# Editing a minibinder against the archaeal protein D6733_00145

A tyrosine on a loop, just past a glycine and an alanine, is the landmark of this site on the archaeal UPF0146 protein D6733_00145. Nearby lie a short strand and a helix bearing two arginines. The binder has 81 residues.

Target sequence: MLPDHKDIAGYILSNYGDAGKIVEVGIGAEDSLFRELARKKGLEVLATDIAPIAGAYRDDAREPDMAIYRGADLIYSIRPPPELIPHLERIADHVGASLLIRPLSTDSCCKPPSMRLVNHGKAVLWEKRL

Starting binder: MSETRVEMELTDEAAEEAVDLLFDRAREDRVYPLTITIEEADEPPPSRVVVRIRLEQSEPRARERFLGDIEEVAAELEAAR

A model of the two together, with the target as the first chain:
Amino acid sequence: MLPDHKDIAGYILSNYGDAGKIVEVGIGAEDSLFRELARKKGLEVLATDIAPIAGAYRDDAREPDMAIYRGADLIYSIRPPPELIPHLERIADHVGASLLIRPLSTDSCCKPPSMRLVNHGKAVLWEKRL
Amino acid sequence: MSETRVEMELTDEAAEEAVDLLFDRAREDRVYPLTITIEEADEPPPSRVVVRIRLEQSEPRARERFLGDIEEVAAELEAAR
């Protein structure tokens, strides 16, 4: 279970409460946040991973299928590899979505200048609003 | 790409539990991709909601097993009321 998933979910639901579609990139095996968002009425939540184990689309954000992301209001990723972040920004810019990243703790010094730092409860996030 | 859509009408409480049950079964059945949405039914409170399940799995045996699991989840939630 992701230890700060409740704080991240709270931020998303408070700031993107009118969203119709949200996409998690690189979900892996930790789906507690994804499931929490899936309980929100009127919200379509999709997930992607290069090697999905359940419920996710198979997709590589470096060579994305934009159809997965079309219409998204928010794209988020938990602990993405740093080299993936420019690709996530490109996807979000292309489809007109905001981007939210929960960075690896070892990458705290490496926030892109295009993104702002957000502290919400125990969660430390990087966000680019569109 | 073919997709299957299943709908079930549940109470708010049952629908919240259904999300966990359905994703647990999808993991066991190795179903990919799976989208679940919850929408308000047209009726007033205590509101019922419609749980819509969209399945794009192409593997026929996994799909058939998961469709059976959906029925089992629905029955389990009714029995718990």
């Amino acid at each position: 279970m992701l230890p700060d998933h409740k704080d991240i979910a709270g931020y998303i639901l408070s700031n993107y409460g009118d969203a119709g579609k949200i996409v998690e990139v690189g979900i892996g095996a930790e789906d507690s946040l994804f499931r929490e968002l899936a309980r929100k009425k009127g919200l379509e939540v999709l997930a992607t991973d290069i090697a999905p184990i359940a419920g996710a689309y198979r997709d590589d954000a470096r060579e994305p299928d934009m159809a997965i992301y079309r219409g998204a209001d928010l794209i988020y990723s938990i602990r993405p590899p740093p080299e993936l972040i420019p690709h996530l920004e490109r996807i979000a810019d292309h489809v007109g979505a905001s981007l939210l990243i929960r960075p690896l703790s070892t990458d705290s010094c490496c926030k892109p200048p295009s993104m702002r730092l957000v502290n919400h409860g125990k969660a430390v996030l990087w966000e680019k609003r569109l | 790409m073919s997709e299957t859509r299943v709908e079930m009408e549940l109470t708010d409480e049952a629908a919240e539990e259904a999300v966990d049950l359905l994703f647990d079964r999808a993991r066991e059945d190795r179903v990919y991709p799976l989208t679940i949405t919850i929408e308000e039914a047209d009726e007033p409170p205590p509101s019922r909601v419609v749980v819509r399940i969209r399945l794009e799995q192409s593997e026929p045996r996994a799909r058939e097993r998961f469709l059976g699991d959906i029925e089992e989840v629905a029955a389990e939630l009714e029995a718990a009321r």

All structures here, and the direction of every change in binding, come from computation and have not been checked by measurement. Each mutant is compared with the incumbent, the best design so far.

## The binder's helices and the target's arginines

D69S changes a residue in the binder's second helix that has no steady contact with the target. The predicted effect is neutral. Serine makes no steady contact either, which probably explains the indifference, and the starting design remains the incumbent.

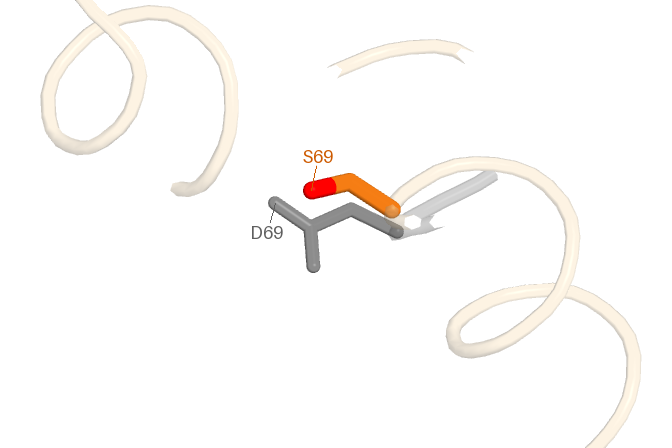
D69S, with no target residue near enough to draw; close-ups show the old side chain in gray, the new one in orange and target residues in blue. Each close-up shows one of several predicted models, with close polar atoms joined by dashes; the description keeps to bonds found in a majority of the models.

D20H replaces an aspartate in the first helix that forms salt bridges with target R35 and R39, plus a backbone hydrogen bond to R35. This mutant is expected to be a much weaker binder. Histidine hydrogen-bonds to target R35, but both salt bridges go, and binder E16 loses contact with target R39. A mostly neutral ring seems a poor substitute for a carboxylate between two positive charges.

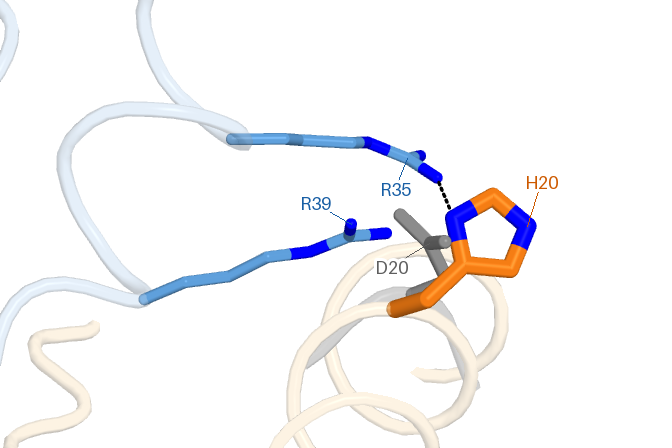
D20H beside target R35 and R39.

D20S puts a small polar residue in place of the same bridging aspartate. By the score, it is far inferior. Serine only grazes target R35. Since a larger and a smaller replacement both fare badly, the missing negative charge is the likely common cause.

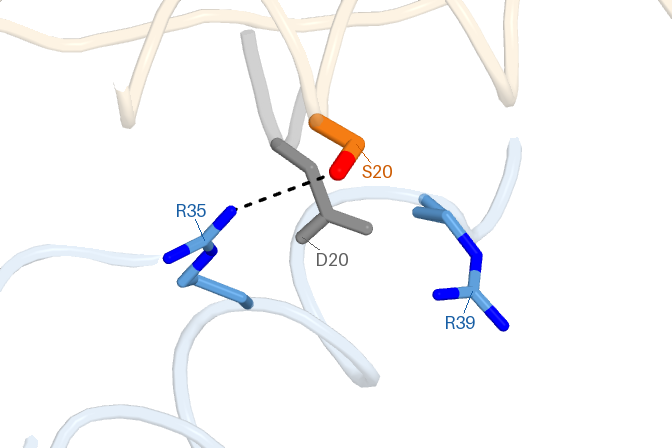
D20S with target R35 and R39.

## The binder's second strand

I38A shortens an isoleucine that rests against target R39 and K41 and shares a backbone hydrogen bond with target G42. The predicted effect is strongly negative. The mutant cannot be placed on the target with confidence, so its contacts are unknown. Isoleucine may anchor the strand by lying along the hydrocarbon stems of those basic side chains.

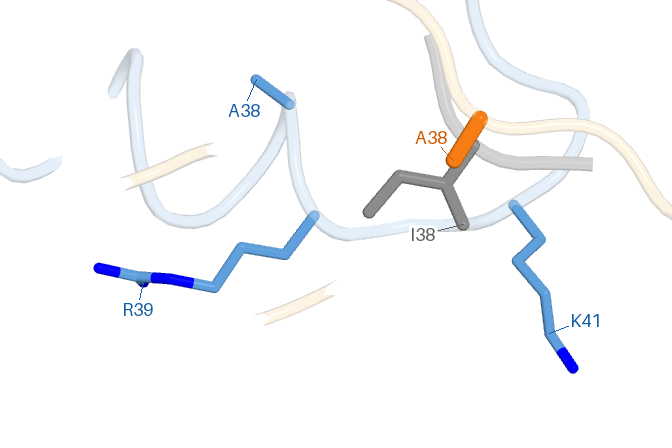
I38A near target A38, R39 and K41.

T35G removes a side chain that lies against E44 and L46 on the target's strand. The mutant is inferior by the score. Glycine merely brushes target E44 and V45, and binder E16 and V19 also lose contacts with the target's arginines. Threonine favors strand geometry, so both packing and rigidity may suffer.

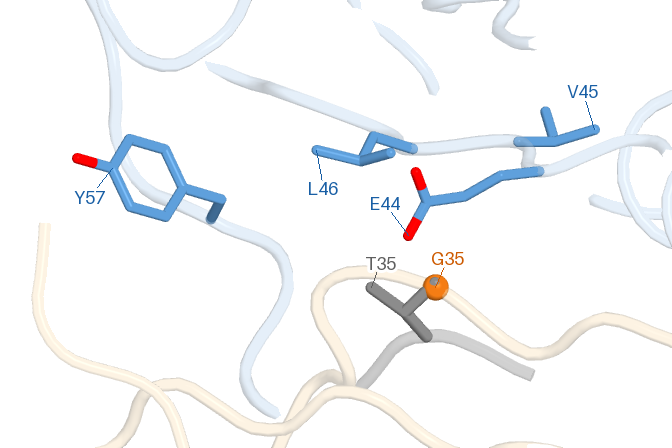
T35G opposite target E44, V45, L46 and Y57.

I38W enlarges the isoleucine that sits against target R39 and K41. Much weaker binding is predicted. Tryptophan keeps the original contacts and adds hydrogen bonds to the backbone of target A38 and R39, while binder V49 loses target K41 and two first-helix contacts disappear. The ring may displace its neighbors. Together with alanine, it suggests a position that needs a particular size.

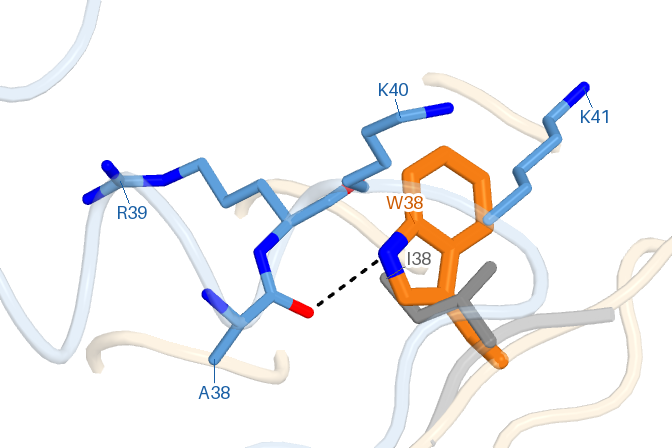
I38W among target A38, R39, K40 and K41.

## Around the target's tyrosine loop

R27I edits a first-helix arginine that forms a salt bridge with target D31, hydrogen-bonds to the backbone of A29 and touches I53 and A54. It also sits near the like charge of target R35. The score is essentially unchanged. Isoleucine makes only glancing contacts, so relief from repulsion may offset the lost attractions. The edit is not kept.

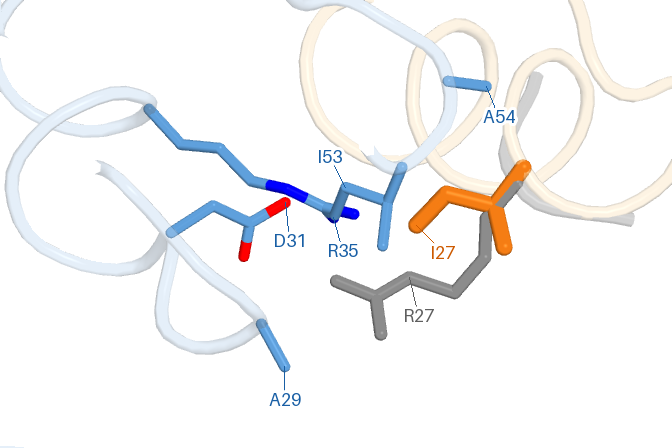
R27I with target A29, D31, R35, I53 and A54.

P33G replaces a binder loop proline that leans on target Y57. The predicted effect is positive, and this mutant becomes the incumbent. Glycine forms a backbone-to-backbone hydrogen bond with target A56 and a backbone hydrogen bond to Y57. Binder F23 and L34 now pack against target G55, and V19 against target A38, though a few contacts with the arginines go. Proline has no amide hydrogen to donate, whereas glycine has one and is small and flexible, which probably lets the two backbones pair closely.

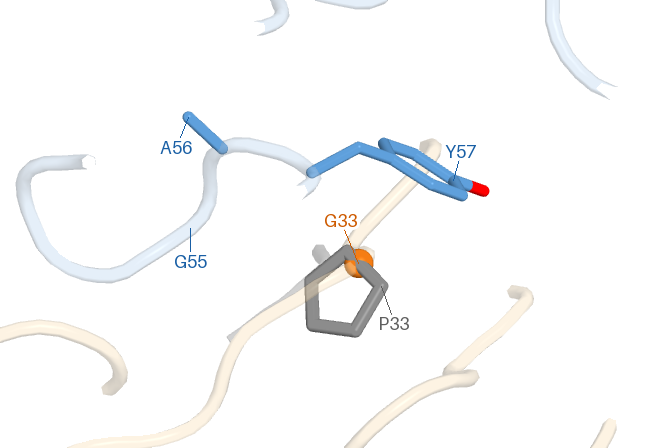
P33G alongside target G55, A56 and Y57.

L34I alters the first residue of the binder's second strand, which packs against target G55 and shares a backbone hydrogen bond with it. No clear change in binding is predicted, and the incumbent stays. Isoleucine preserves both contacts, as suits a similar hydrophobic residue, although binder G33 loses its hydrogen bond to target Y57.

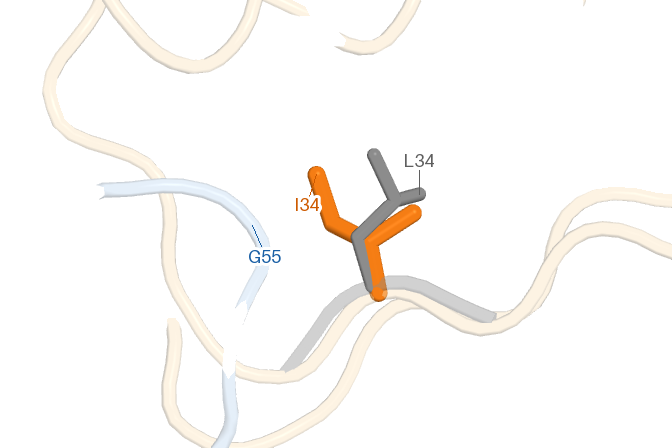
L34I next to target G55.

T35W replaces a threonine that, in the incumbent, touches target E44 and hydrogen-bonds to Y57. The mutant is far inferior by the score. Tryptophan reaches target L46 but makes neither original contact. Given the glycine result, this spot appears to suit a compact side chain with a hydroxyl.

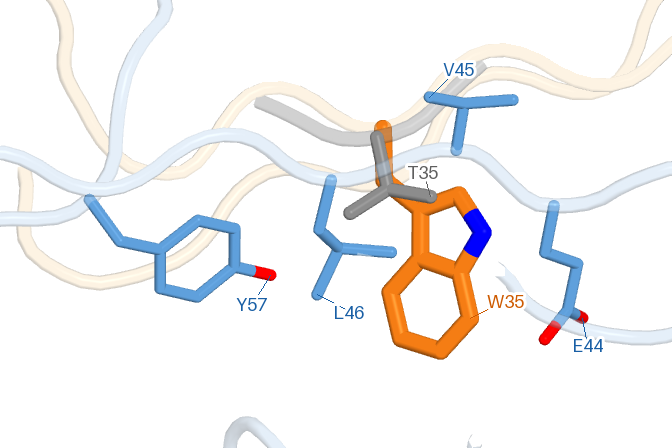
T35W facing target E44, V45, L46 and Y57.

G33L adds a side chain where the binder's backbone hydrogen-bonds to target A56 and Y57. The predicted effect is sharply negative. Leucine settles against target Y57, but both bonds vanish, as does the one between binder L34 and target G55. Its bulk plausibly holds the two chains apart.

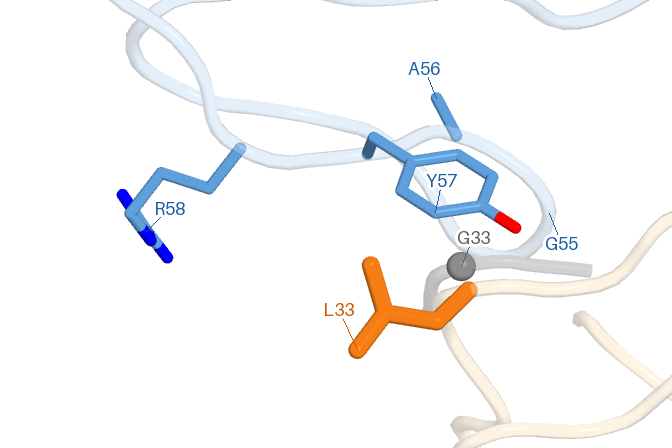
G33L with target G55, A56, Y57 and R58.

R27L revisits the arginine that still pairs with target D31 and lies near target R35. It comes out about level by the score and is set aside. Leucine contacts target A54, and the attraction and repulsion disappear together. As with isoleucine, the charge seems to offer little net benefit.

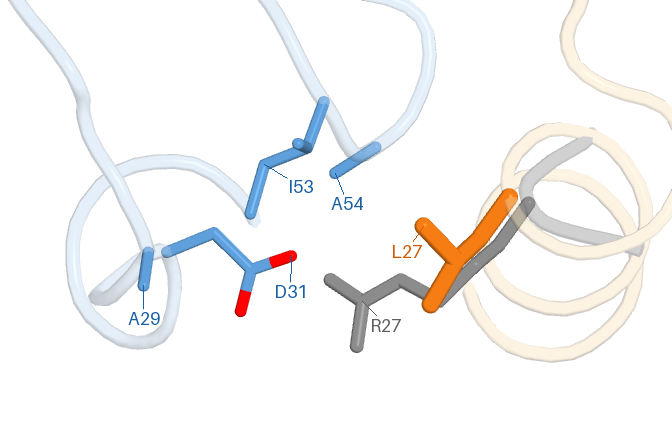
R27L near target A29, D31, I53 and A54.

L34S makes a small polar residue of the leucine that packs and pairs with target G55. A weaker binder is expected. Serine keeps the backbone bond and adds another hydrogen bond to that glycine, but the packing goes, both here and from binder F23. Binder G33 also loses its bond to target Y57. That last loss is tolerated in L34I, so the missing hydrophobic cover is the likelier cause.

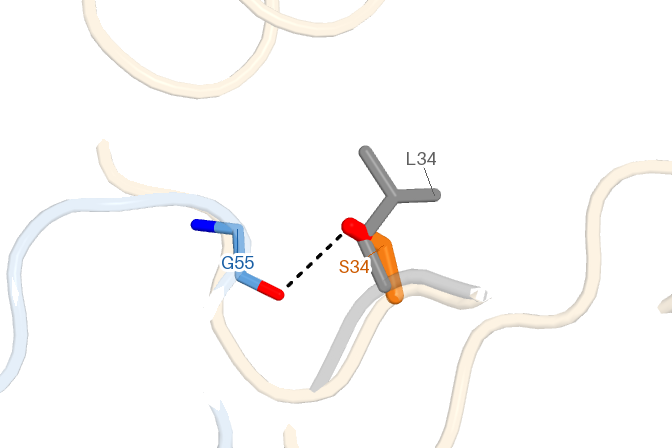
L34S beside target G55.

## Along the target's helix and strand

E16M replaces a first-helix glutamate that rests against target R39. The predicted effect is negligible, so the incumbent stands. Methionine makes the same contact, suggesting that a long side chain serves here with or without a charge.

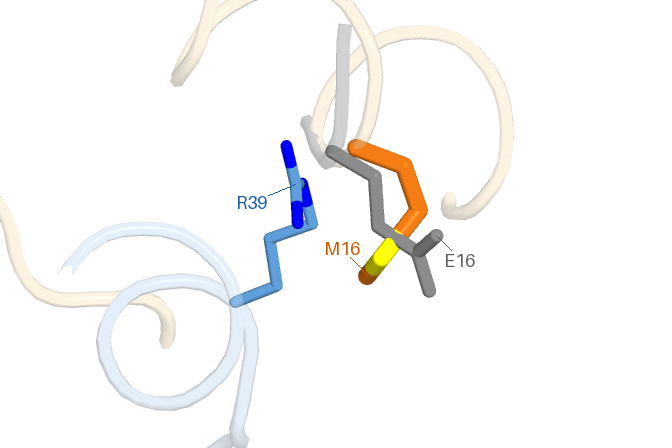
E16M against target R39.

T37S trims a methyl group from a second-strand threonine touching target E44. The score hardly moves, and the edit is dropped. Serine still touches that glutamate, so the methyl appears dispensable.

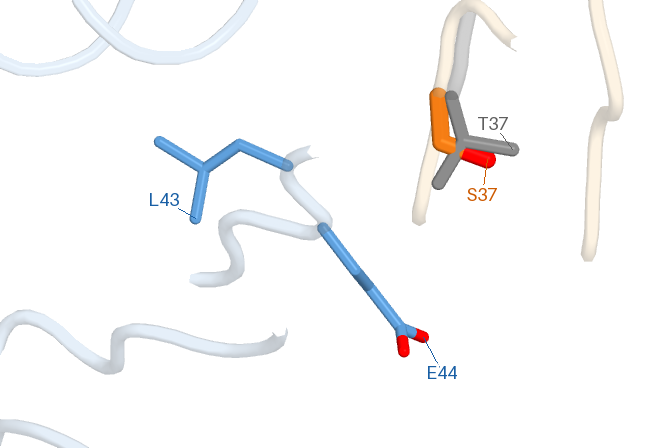
T37S with target L43 and E44.

## The binder's third strand and central loop

R54P removes a third-strand arginine that forms a salt bridge with target E44. Predicted binding is about the same, and the incumbent is retained. Proline just grazes target Y57. Binder R52 takes over the salt bridge and binder P46 and S47 hydrogen-bond to target K41, while binder E56 loses target Y57. These gains and losses may cancel.

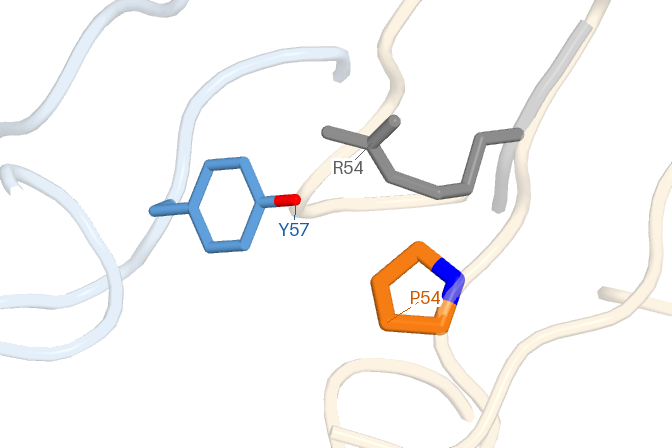
R54P near target Y57, with the old binder laid onto the new pose.

R54S exchanges the same arginine, the partner of target E44, for serine. This mutant is superior by the score and becomes the incumbent, carrying P33G with it. Serine itself scarcely reaches target Y57. Binder M1, however, now packs against target Y57, A67 and I68, while binder T37 and E56 lose their contacts. The benefit is probably indirect, through a shifted pose that brings in the N-terminus. Removing the arginine is not enough to explain it, since proline does that too.

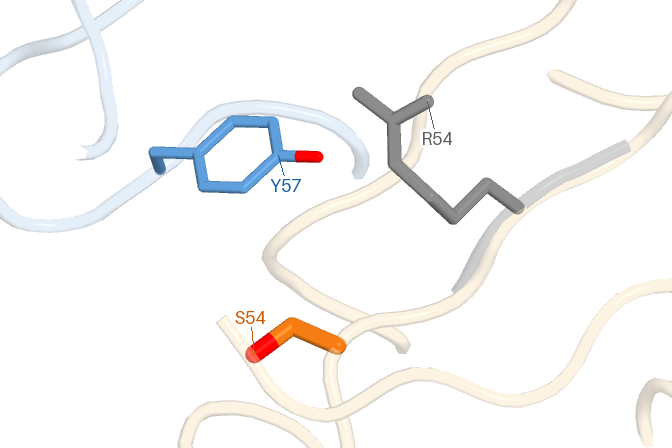
R54S near target Y57, with the old binder laid onto the new pose.

G33K places a long, charged side chain on the loop glycine that hydrogen-bonds to target A56 and Y57. It is expected to bind much more weakly. Lysine keeps the bond to target A56 and lies against Y57, but the hydrogen bond to Y57 goes, along with all the contacts of binder M1. Proline, leucine and lysine all touch this tyrosine and all trail glycine, suggesting that a side chain here obstructs the best fit.

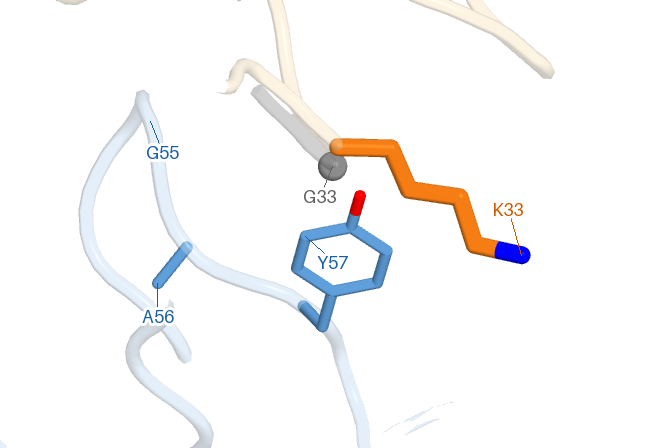
G33K alongside target G55, A56 and Y57.

## The whole interface

The best design is P33G+R54S. It is far superior to the start by the score, and its interface is predicted with confidence.

Final binder: MSETRVEMELTDEAAEEAVDLLFDRAREDRVYGLTITIEEADEPPPSRVVVRISLEQSEPRARERFLGDIEEVAAELEAAR

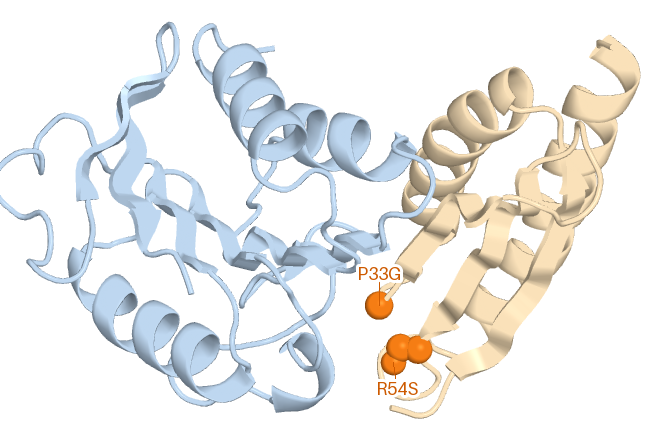
The final complex, with the target in pale blue, the binder in pale orange and the changed positions, P33G and R54S, as orange spheres.

The predictions favor a binder that meets the target's arginines with negative charge and its tyrosine loop with backbone. Binder position 20 needs an acidic residue, here aspartate, between target R35 and R39. Position 33 does best as glycine, pairing with target A56, and position 34 needs a hydrophobic side chain such as leucine or isoleucine over target G55. Along the strand, threonine suits position 35 by target E44 and Y57, and isoleucine suits position 38 against target R39 and K41. Serine is favored at position 54, perhaps because it lets binder M1 reach the target.

Binder positions 16, 27, 37 and 69 tolerate the substitutions tried. The predictions argue against neutralizing position 20, adding a side chain at 33, making 34 small and polar, or greatly shrinking or enlarging 35 and 38. An extra hydrogen bond, as in I38W and L34S, is not predicted to make up for a poorer fit.